The surface that this nanobody covered on an XRE family transcriptional regulator from Halomonas was largely helical, a patch of aliphatic side chains and exposed backbone bordered by charged residues. Nothing was measured at the bench; all structures and outcomes were computed predictions.

Target sequence: MSTARSYANAEMTDPPRSCPDELDVRELEKRTRLMRIIIRLIAVSELGSREIARRAGLPVQKVSDLLAGRLEHLNVDELYVLRRTLETEAPLH

Starting nanobody: EVQLVESGGGLVQAGGSLRLSCVASGIGASVYAMAWYRQPPGNERDWVATIVGKLIVYADSVKGRFTVSRDNAKNTLYLQMNSLEPEDTATYYCWDILKDIWGQGTLVTVSS

Predicted complex (target, then binder):
């Protein structure tokens, strides 16, 4: 569970693999790093959630889940798509 | 060493309002990519709202009642809470998403 709720619980040394489709610590760390990269890209893009979702070809709920830190609702492929979509939109300056 | 300090919590009657503050201090402090979370007594932290740049999103349970804003000059994030319900009783935390820093929390108690 890669949400901020799940992230806070992981700091309490929860056992790995306690949830289906939830990640061991290394996978959680990877998805968290991707989330932070995507957050930085969102900040400079000035795009809203609906436009980001449209450009990425994802439901708007996926962008909302990212912003809520619910990373168990996004797989790694979806995170890469969000990252690449936003990198393509990066301004020249 | 960035620190986040929440304030403004307290006891309020149902239907009332409170304004919470989260002050970021220290070298490199900012309130640019922030979230509000709350932890009801005996439960896990629940997401309330996220603000990244100009993008603001809210949990469905607070949409229309809560408003996030910021004052960048003061490095302060605000949560205006209106039409409070007993179910809003929780310790409220701010979170710096990029630095992964949490405040200590401020308790809000809504009595019926």
């Amino acid at each position: 569970m890669s949400t901020a709720r799940s992230y806070a619980n992981a700091e309490m040394t929860d056992p790995p693999r306690s949830c289906p489709d939830e990640l061991d610590v290394r996978e959680l760390e990877k998805r968290t790093r991707l989330m932070r990269i995507i957050i930085r890209l969102i900040a400079v893009s000035e795009l809203g959630s609906r436009e980001i979702a449209r450009r990425a070809g994802l439901p708007v709920q996926k962008v909302s889940d990212l912003l809520a830190g619910r990373l168990e609702h996004l797989n790694v492929d979806e995170l890469y798509v969000l990252r690449r979509t936003l990198e393509t939109e990066a301004p020249l300056h | 060493e960035v620190q986040l300090v929440e304030s403004g919590g307290g006891l309020v009657q149902a239907g009332g309002s409170l304004r919470l503050s989260c002050v970021a201090s220290g070298i490199g402090a900012s309130v640019y990519a922030m979230a509000w979370y709350r932890q009801p007594p005996g439960n896990e932290r629940d997401w309330v709202a996220t603000i990244v740049g100009k993008l603001i999103v809210y949990a469905d349970s607070v949409k229309g009642r809560f408003t996030v804003s910021r004052d960048n000059a003061k490095n302060t994030l605000y949560l205006q809470m209106n039409s409070l319900e007993p179910e809003d009783t929780a310790t409220y935390y701010c979170w710096d998403i990029l630095k992964d820093i949490w405040g200590q929390g401020t308790l809000v108690t809504v009595s019926s």

Residues are numbered sequentially along each chain, not by an antibody scheme, and all substitutions were in the binder. At the outset, its CDR2 lay against target I39, I42, A43, G48 and L67, its CDR3 against R36, I39 and R40, and its CDR1 against A43, while its framework met A68.

The first mutant, A33I, replaced a CDR1 alanine that only grazed target I39. Against the target, it was predicted to perform better than the starting nanobody, and it became the working design. The isoleucine packed against target I39 and A43, although binder Y32 lost its hydrogen bond to the A43 backbone and binder L98 its contact with I39. In this setting, the added nonpolar contact probably outweighed those losses.

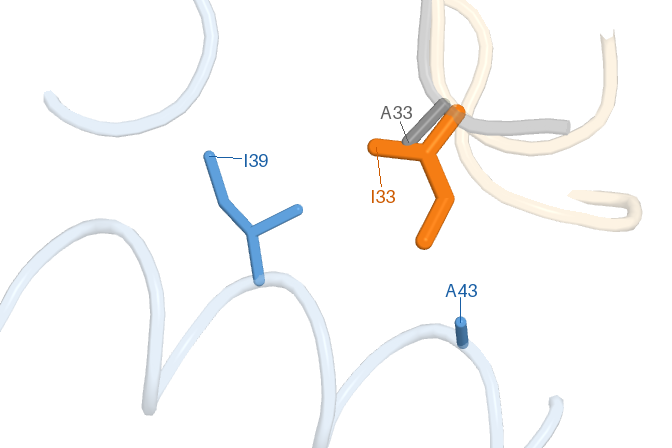
A33I beside target I39 and A43, with the old side chain in gray, the new one in orange and target residues in blue. Each close-up shows one of several predicted models, with close polar atoms joined by dashes; some don't hold up in repeat predictions, and the text doesn't count them.

V52L lengthened a CDR2 valine nestled among target I39, I42 and A43. Under this substitution, the modelled interaction was strongly disfavoured, and valine stayed. Leucine also reached target L67, but the binder shifted, and its T50 and L55 lost their packing. The longer side chain seemed to lever its neighbours off the surface.

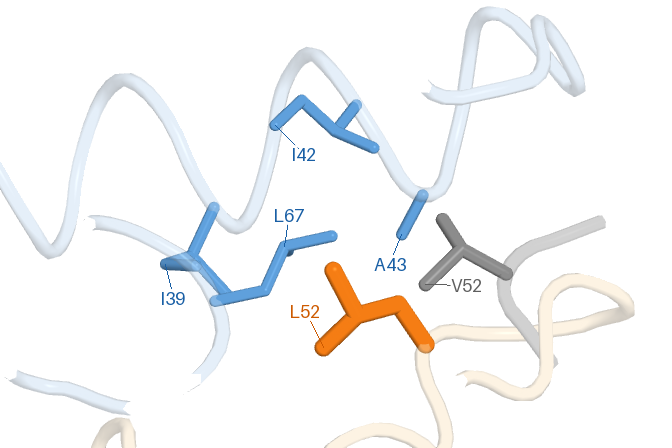
V52L among target I39, I42, A43 and L67.

L98W enlarged a CDR3 leucine resting on target R36 and R40. In silico, affinity declined sharply relative to the working design. Tryptophan met the same arginines, while a salt bridge between binder K54 and target E46 disappeared, suggesting that the ring was accommodated at a cost elsewhere.

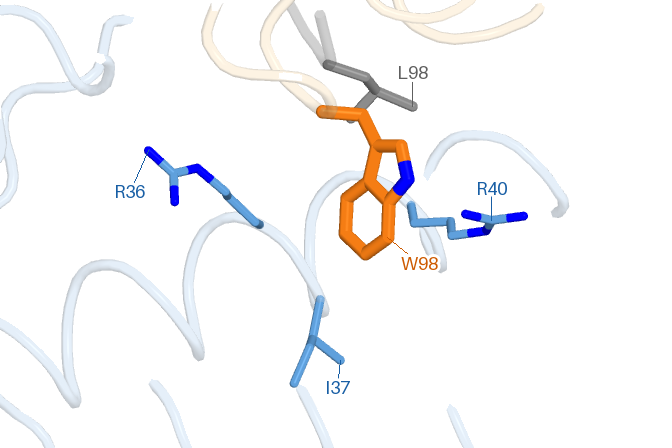
L98W beside target R36, I37 and R40.

D100E added a methylene to the CDR3 aspartate that formed a salt bridge with target R36. Following this change, the binder was expected to bind more tightly, and E100 joined I33 in the working design. The salt bridge persisted, while hydrogen bonds from binder Y37 to target A68 and from binder I97 to target R36 were lost. Greater reach may have eased the ion pairing, but the contacts alone did not explain the gain.

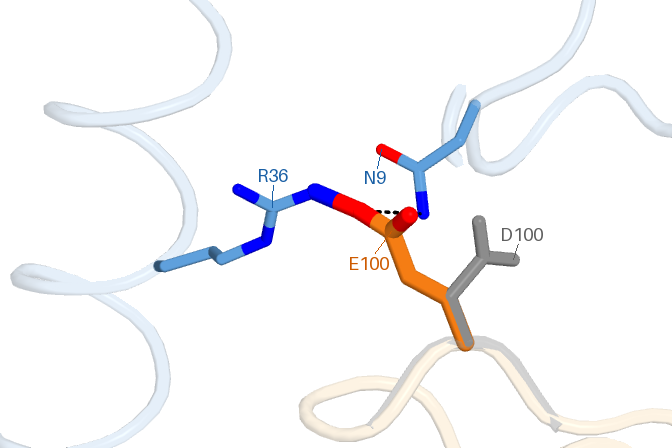
D100E near target N9 and R36, with the old binder laid onto the new pose.

Y32L exchanged a CDR1 tyrosine that by then had no stable contact with the target. Once leucine was in place, the binder was predicted to bind about as before, and the working design was unchanged. L32 leaned on target A43, a contact apparently worth little by itself.

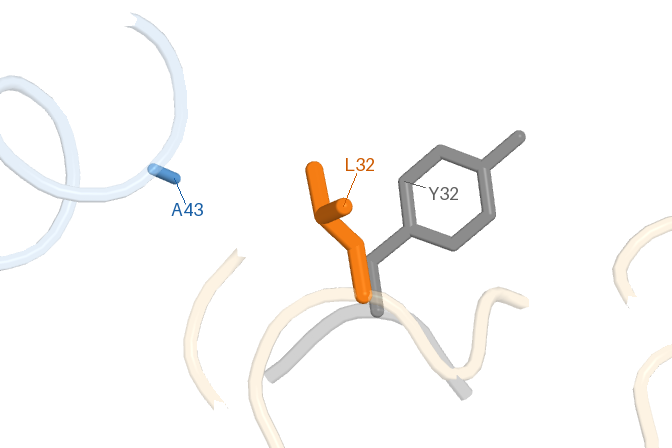
Y32L beside target A43.

S30N+Y32L repeated that substitution along with one at a CDR1 serine, which also lacked a lasting target contact. This form performed worse than the working design in the prediction. N30 found no partner, L32 only brushed target A43, and the pose moved. Since Y32L alone had been neutral, the asparagine was the likely cause, perhaps through the shape of the loop.

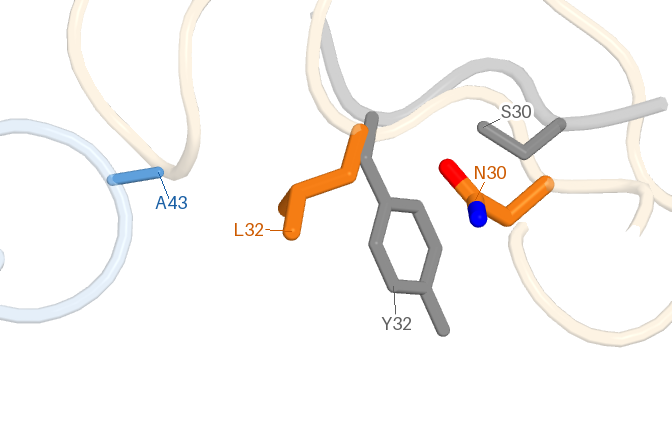
S30N+Y32L near target A43.

I97V shortened a CDR3 isoleucine in light contact with target R36 and I39. With valine there, the computed interaction was heavily disfavoured. The same faint contacts remained, but the binder changed position. Isoleucine may have helped seat the loop in a way that its contacts did not reveal.

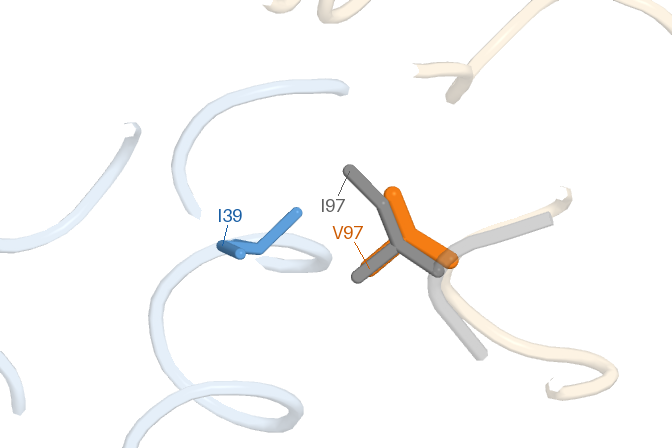
I97V beside target I39.

V52T+L55I altered two CDR2 residues, the valine on target I39, I42 and A43 and the leucine on target G48 and L67. Predicted affinity fell far below that of the working design, and no reliable complex emerged. Burying a hydroxyl among nonpolar side chains was a plausible penalty, though this mutant could not separate the two changes.

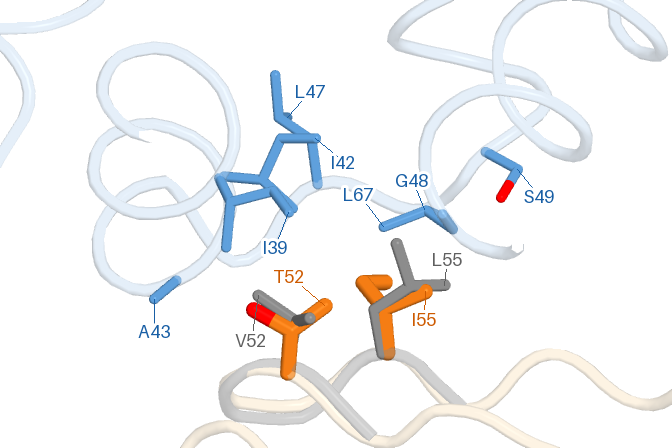
V52T+L55I laid onto the earlier pose, near target I39, I42, A43, G48 and L67.

Y32L+I33A replaced the unengaged tyrosine and restored alanine where isoleucine had packed against target I39 and A43. Following both changes, tighter binding was predicted, and the working design now carried L32, A33 and E100. The two CDR1 residues only skimmed the target, yet binder V52 gained packing with target L67, binder L55 with target I42, and binder I97 with target I39. A slimmer CDR1 probably let the other loops settle closer. Because Y32L alone had made no difference, the preferred size at position 33 appeared to depend on the rest of the binder.

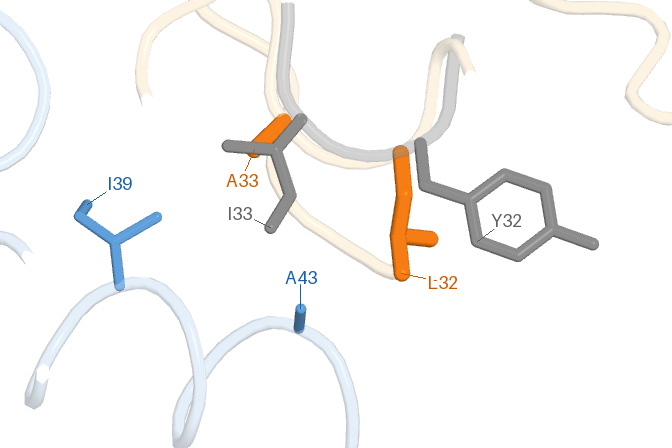
Y32L+I33A beside target I39 and A43.

V52Y+L55F put aromatic rings where valine had touched target I39, I42, A43 and L67, and leucine had touched I42, G48, S49 and L67. Once they were introduced, the modelled binder held the target far more loosely. It took a different pose, with Y52 hydrogen bonding to the backbone of target L47 and F55 lying on target E46, L47 and G48. Neither ring packed against I39 or L67, so the pair was probably too large for the original seat.

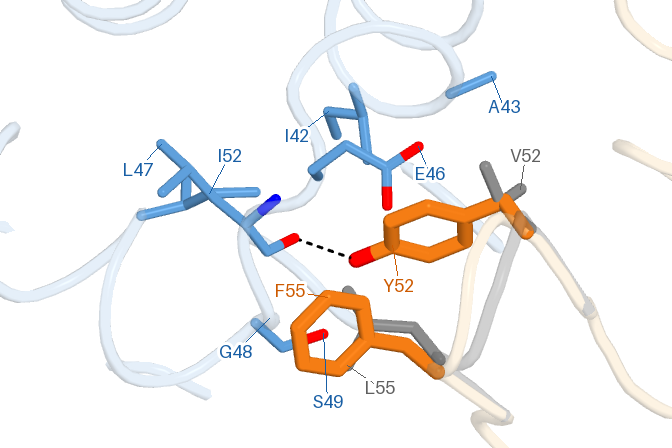
V52Y+L55F near target I42, A43, E46, L47 and G48, with the old binder laid onto the new pose.

T50E+E100Y replaced a CDR2 threonine, which packed against target L67 and hydrogen bonded to its backbone, and the glutamate paired with target R36. Against the target, this form was predicted to perform far worse than the working design. It could not be placed with confidence. A charge beside a nonpolar residue, the loss of the salt bridge, or both might have been responsible.

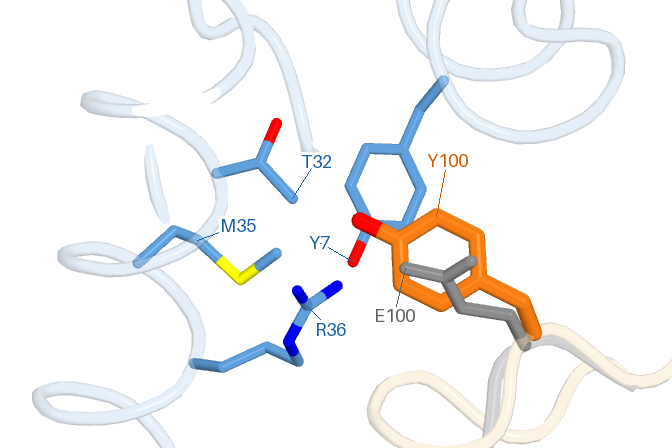
E100Y laid onto the earlier pose, near target Y7, T32, M35 and R36.

G53I+I97F enlarged a CDR2 glycine that grazed target A43 and the isoleucine now resting on target M35 and I39. Under these substitutions, the predicted interaction was strongly disfavoured, with no dependable bound arrangement. Crowding at either site was a possible cause.

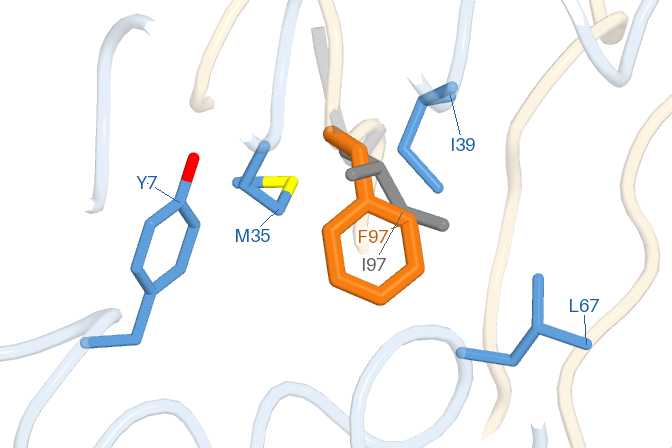
I97F laid onto the earlier pose, near target Y7, M35, I39 and L67.

G53Y changed only that glycine beside target A43. In silico, affinity dropped steeply, and the binder's position was again uncertain. There may have been no room for a large side chain against the helix, or the turn may have needed the backbone freedom of glycine.

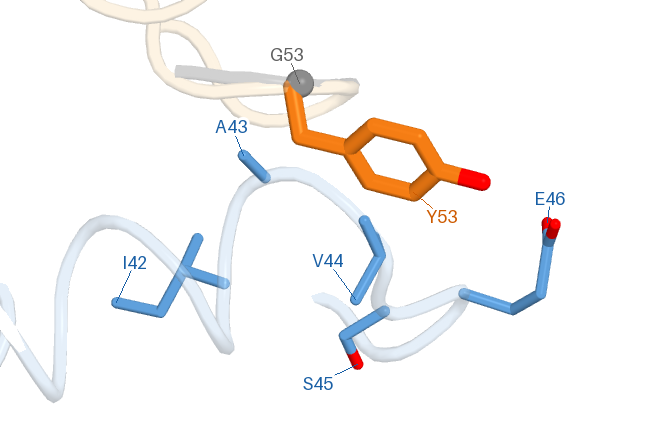
G53Y laid onto the earlier pose, along target I42 to E46.

L32V+I97W altered the leucine that skimmed target A43 and the isoleucine on target M35 and I39. Following these changes, the binder was expected to bind much less tightly. V32 remained marginal, while W97 extended its contacts to target A68 and G69. The pose shifted and binder L98 came away from target R36 and I39, possibly displaced by the indole, although neither substitution was tested alone.

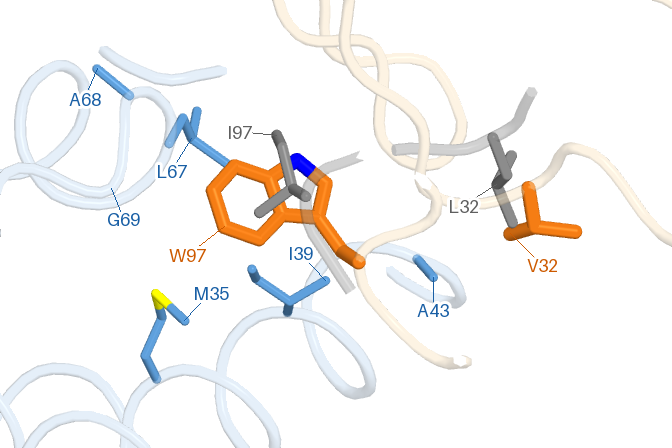
L32V+I97W near target M35, I39, A43, A68 and G69.

L55I moved the branch point of the leucine lying on target I42, G48, S49 and L67. With isoleucine installed, computed binding was about as before, and leucine was retained. I55 gave up target I42 while binder V57 gained target S64, perhaps an even trade. This cast suspicion on threonine in V52T+L55I, although that mutant had a different CDR1.

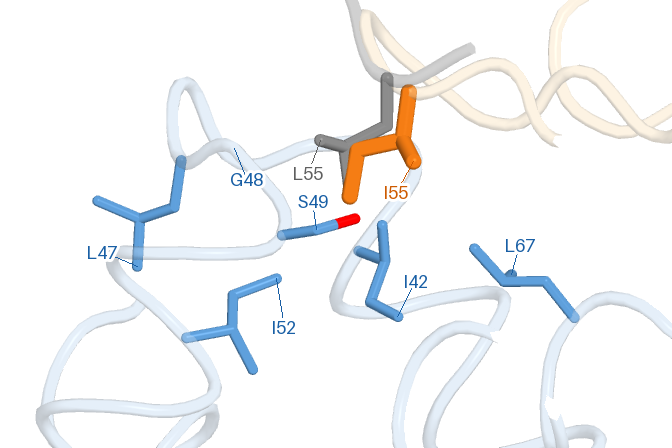
L55I beside target I42, G48, S49 and L67.

L32F+L55Y made two leucines aromatic, one just reaching target A43 and the other spanning target I42, G48, S49 and L67. The modelled form performed far worse than the working design and gave no trustworthy pose. Like V52Y+L55F, it hinted that a ring fitted poorly at position 55, though both mutants carried a second change.

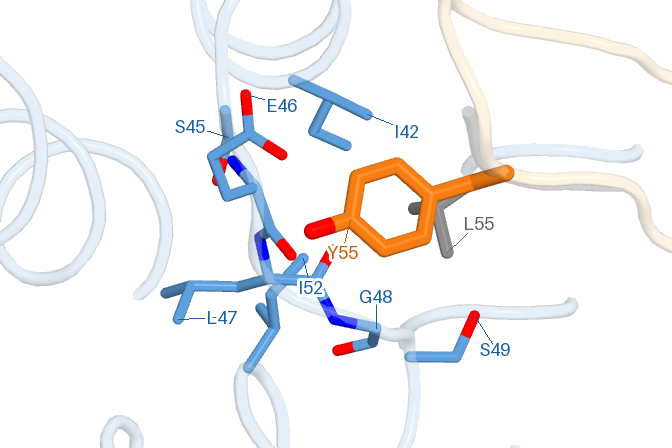
L55Y laid onto the earlier pose, near target I42, E46, G48 and S49.

L98I reshaped the leucine lying across target R36, I39 and R40. Under this substitution, the predicted interaction was essentially unaffected, and the working design kept leucine. Isoleucine held the same partners despite a shift in pose, suggesting that either isomer suited I39 and the nonpolar stems of the arginines.

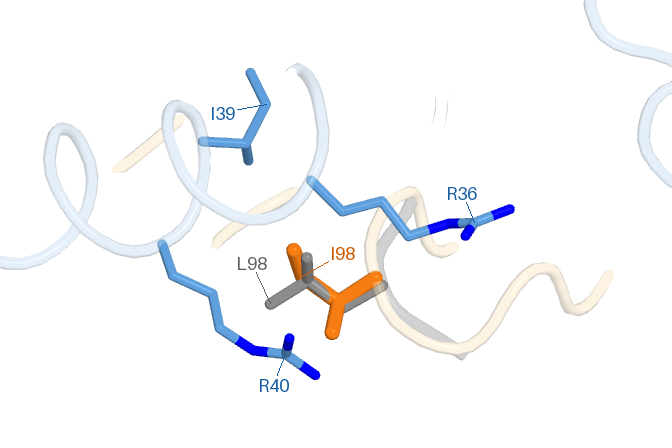
L98I beside target R36, I39 and R40.

V52L was then made in the current working design, where valine contacted target I39, I42, A43 and L67. Its computed affinity declined greatly, and no convincing pose was found. The extra carbon seemed to overfill this site in both backgrounds.

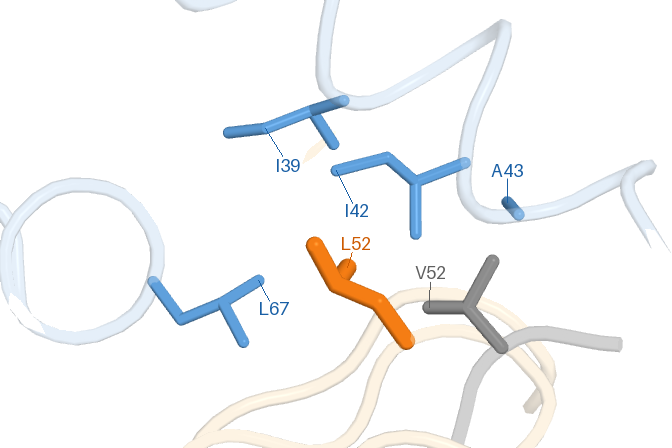
V52L with target I39, I42, A43 and L67.

The best design therefore carried Y32L+D100E, with position 33 back at alanine. It was predicted to bind far better than the starting nanobody, through a confidently modelled interface.

Final nanobody: EVQLVESGGGLVQAGGSLRLSCVASGIGASVLAMAWYRQPPGNERDWVATIVGKLIVYADSVKGRFTVSRDNAKNTLYLQMNSLEPEDTATYYCWDILKEIWGQGTLVTVSS

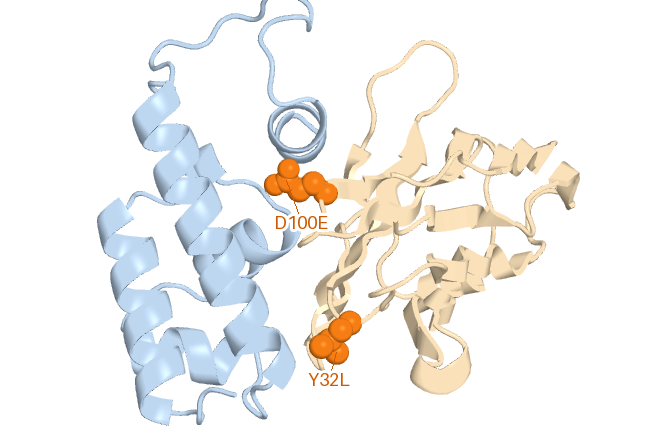
The final complex, with the target in pale blue, the binder in pale orange and the side chains of Y32L and D100E as orange spheres.

On this target, the predictions favoured closely fitted aliphatic side chains at the centre: binder V52 on target I39, I42, A43 and L67, binder I97 on target M35 and I39, and leucine or isoleucine at binder positions 55 and 98. Polar contacts surrounded them. Binder T50 hydrogen bonded to the backbone of target L67, glutamate was preferred to aspartate at position 100 opposite target R36, and binder K54 and E44 paired with target E46 and R5. The binder's Y37, W47, V57, W95 and W102 added packing but were never varied. CDR1 did best when compact, with L32 and A33 together.

The predictions disfavoured leucine at binder position 52, tyrosine at 53, valine at 97 and tryptophan at 98, and probably asparagine at 30. Paired substitutions warned, less directly, against threonine at 52, rings at 52, 55 or 97, and disturbing the polar contacts at 50 and 100. Added bulk in CDR2 or CDR3 was generally to be avoided, since a side chain that reached new target residues often did so at the expense of its neighbours' contacts.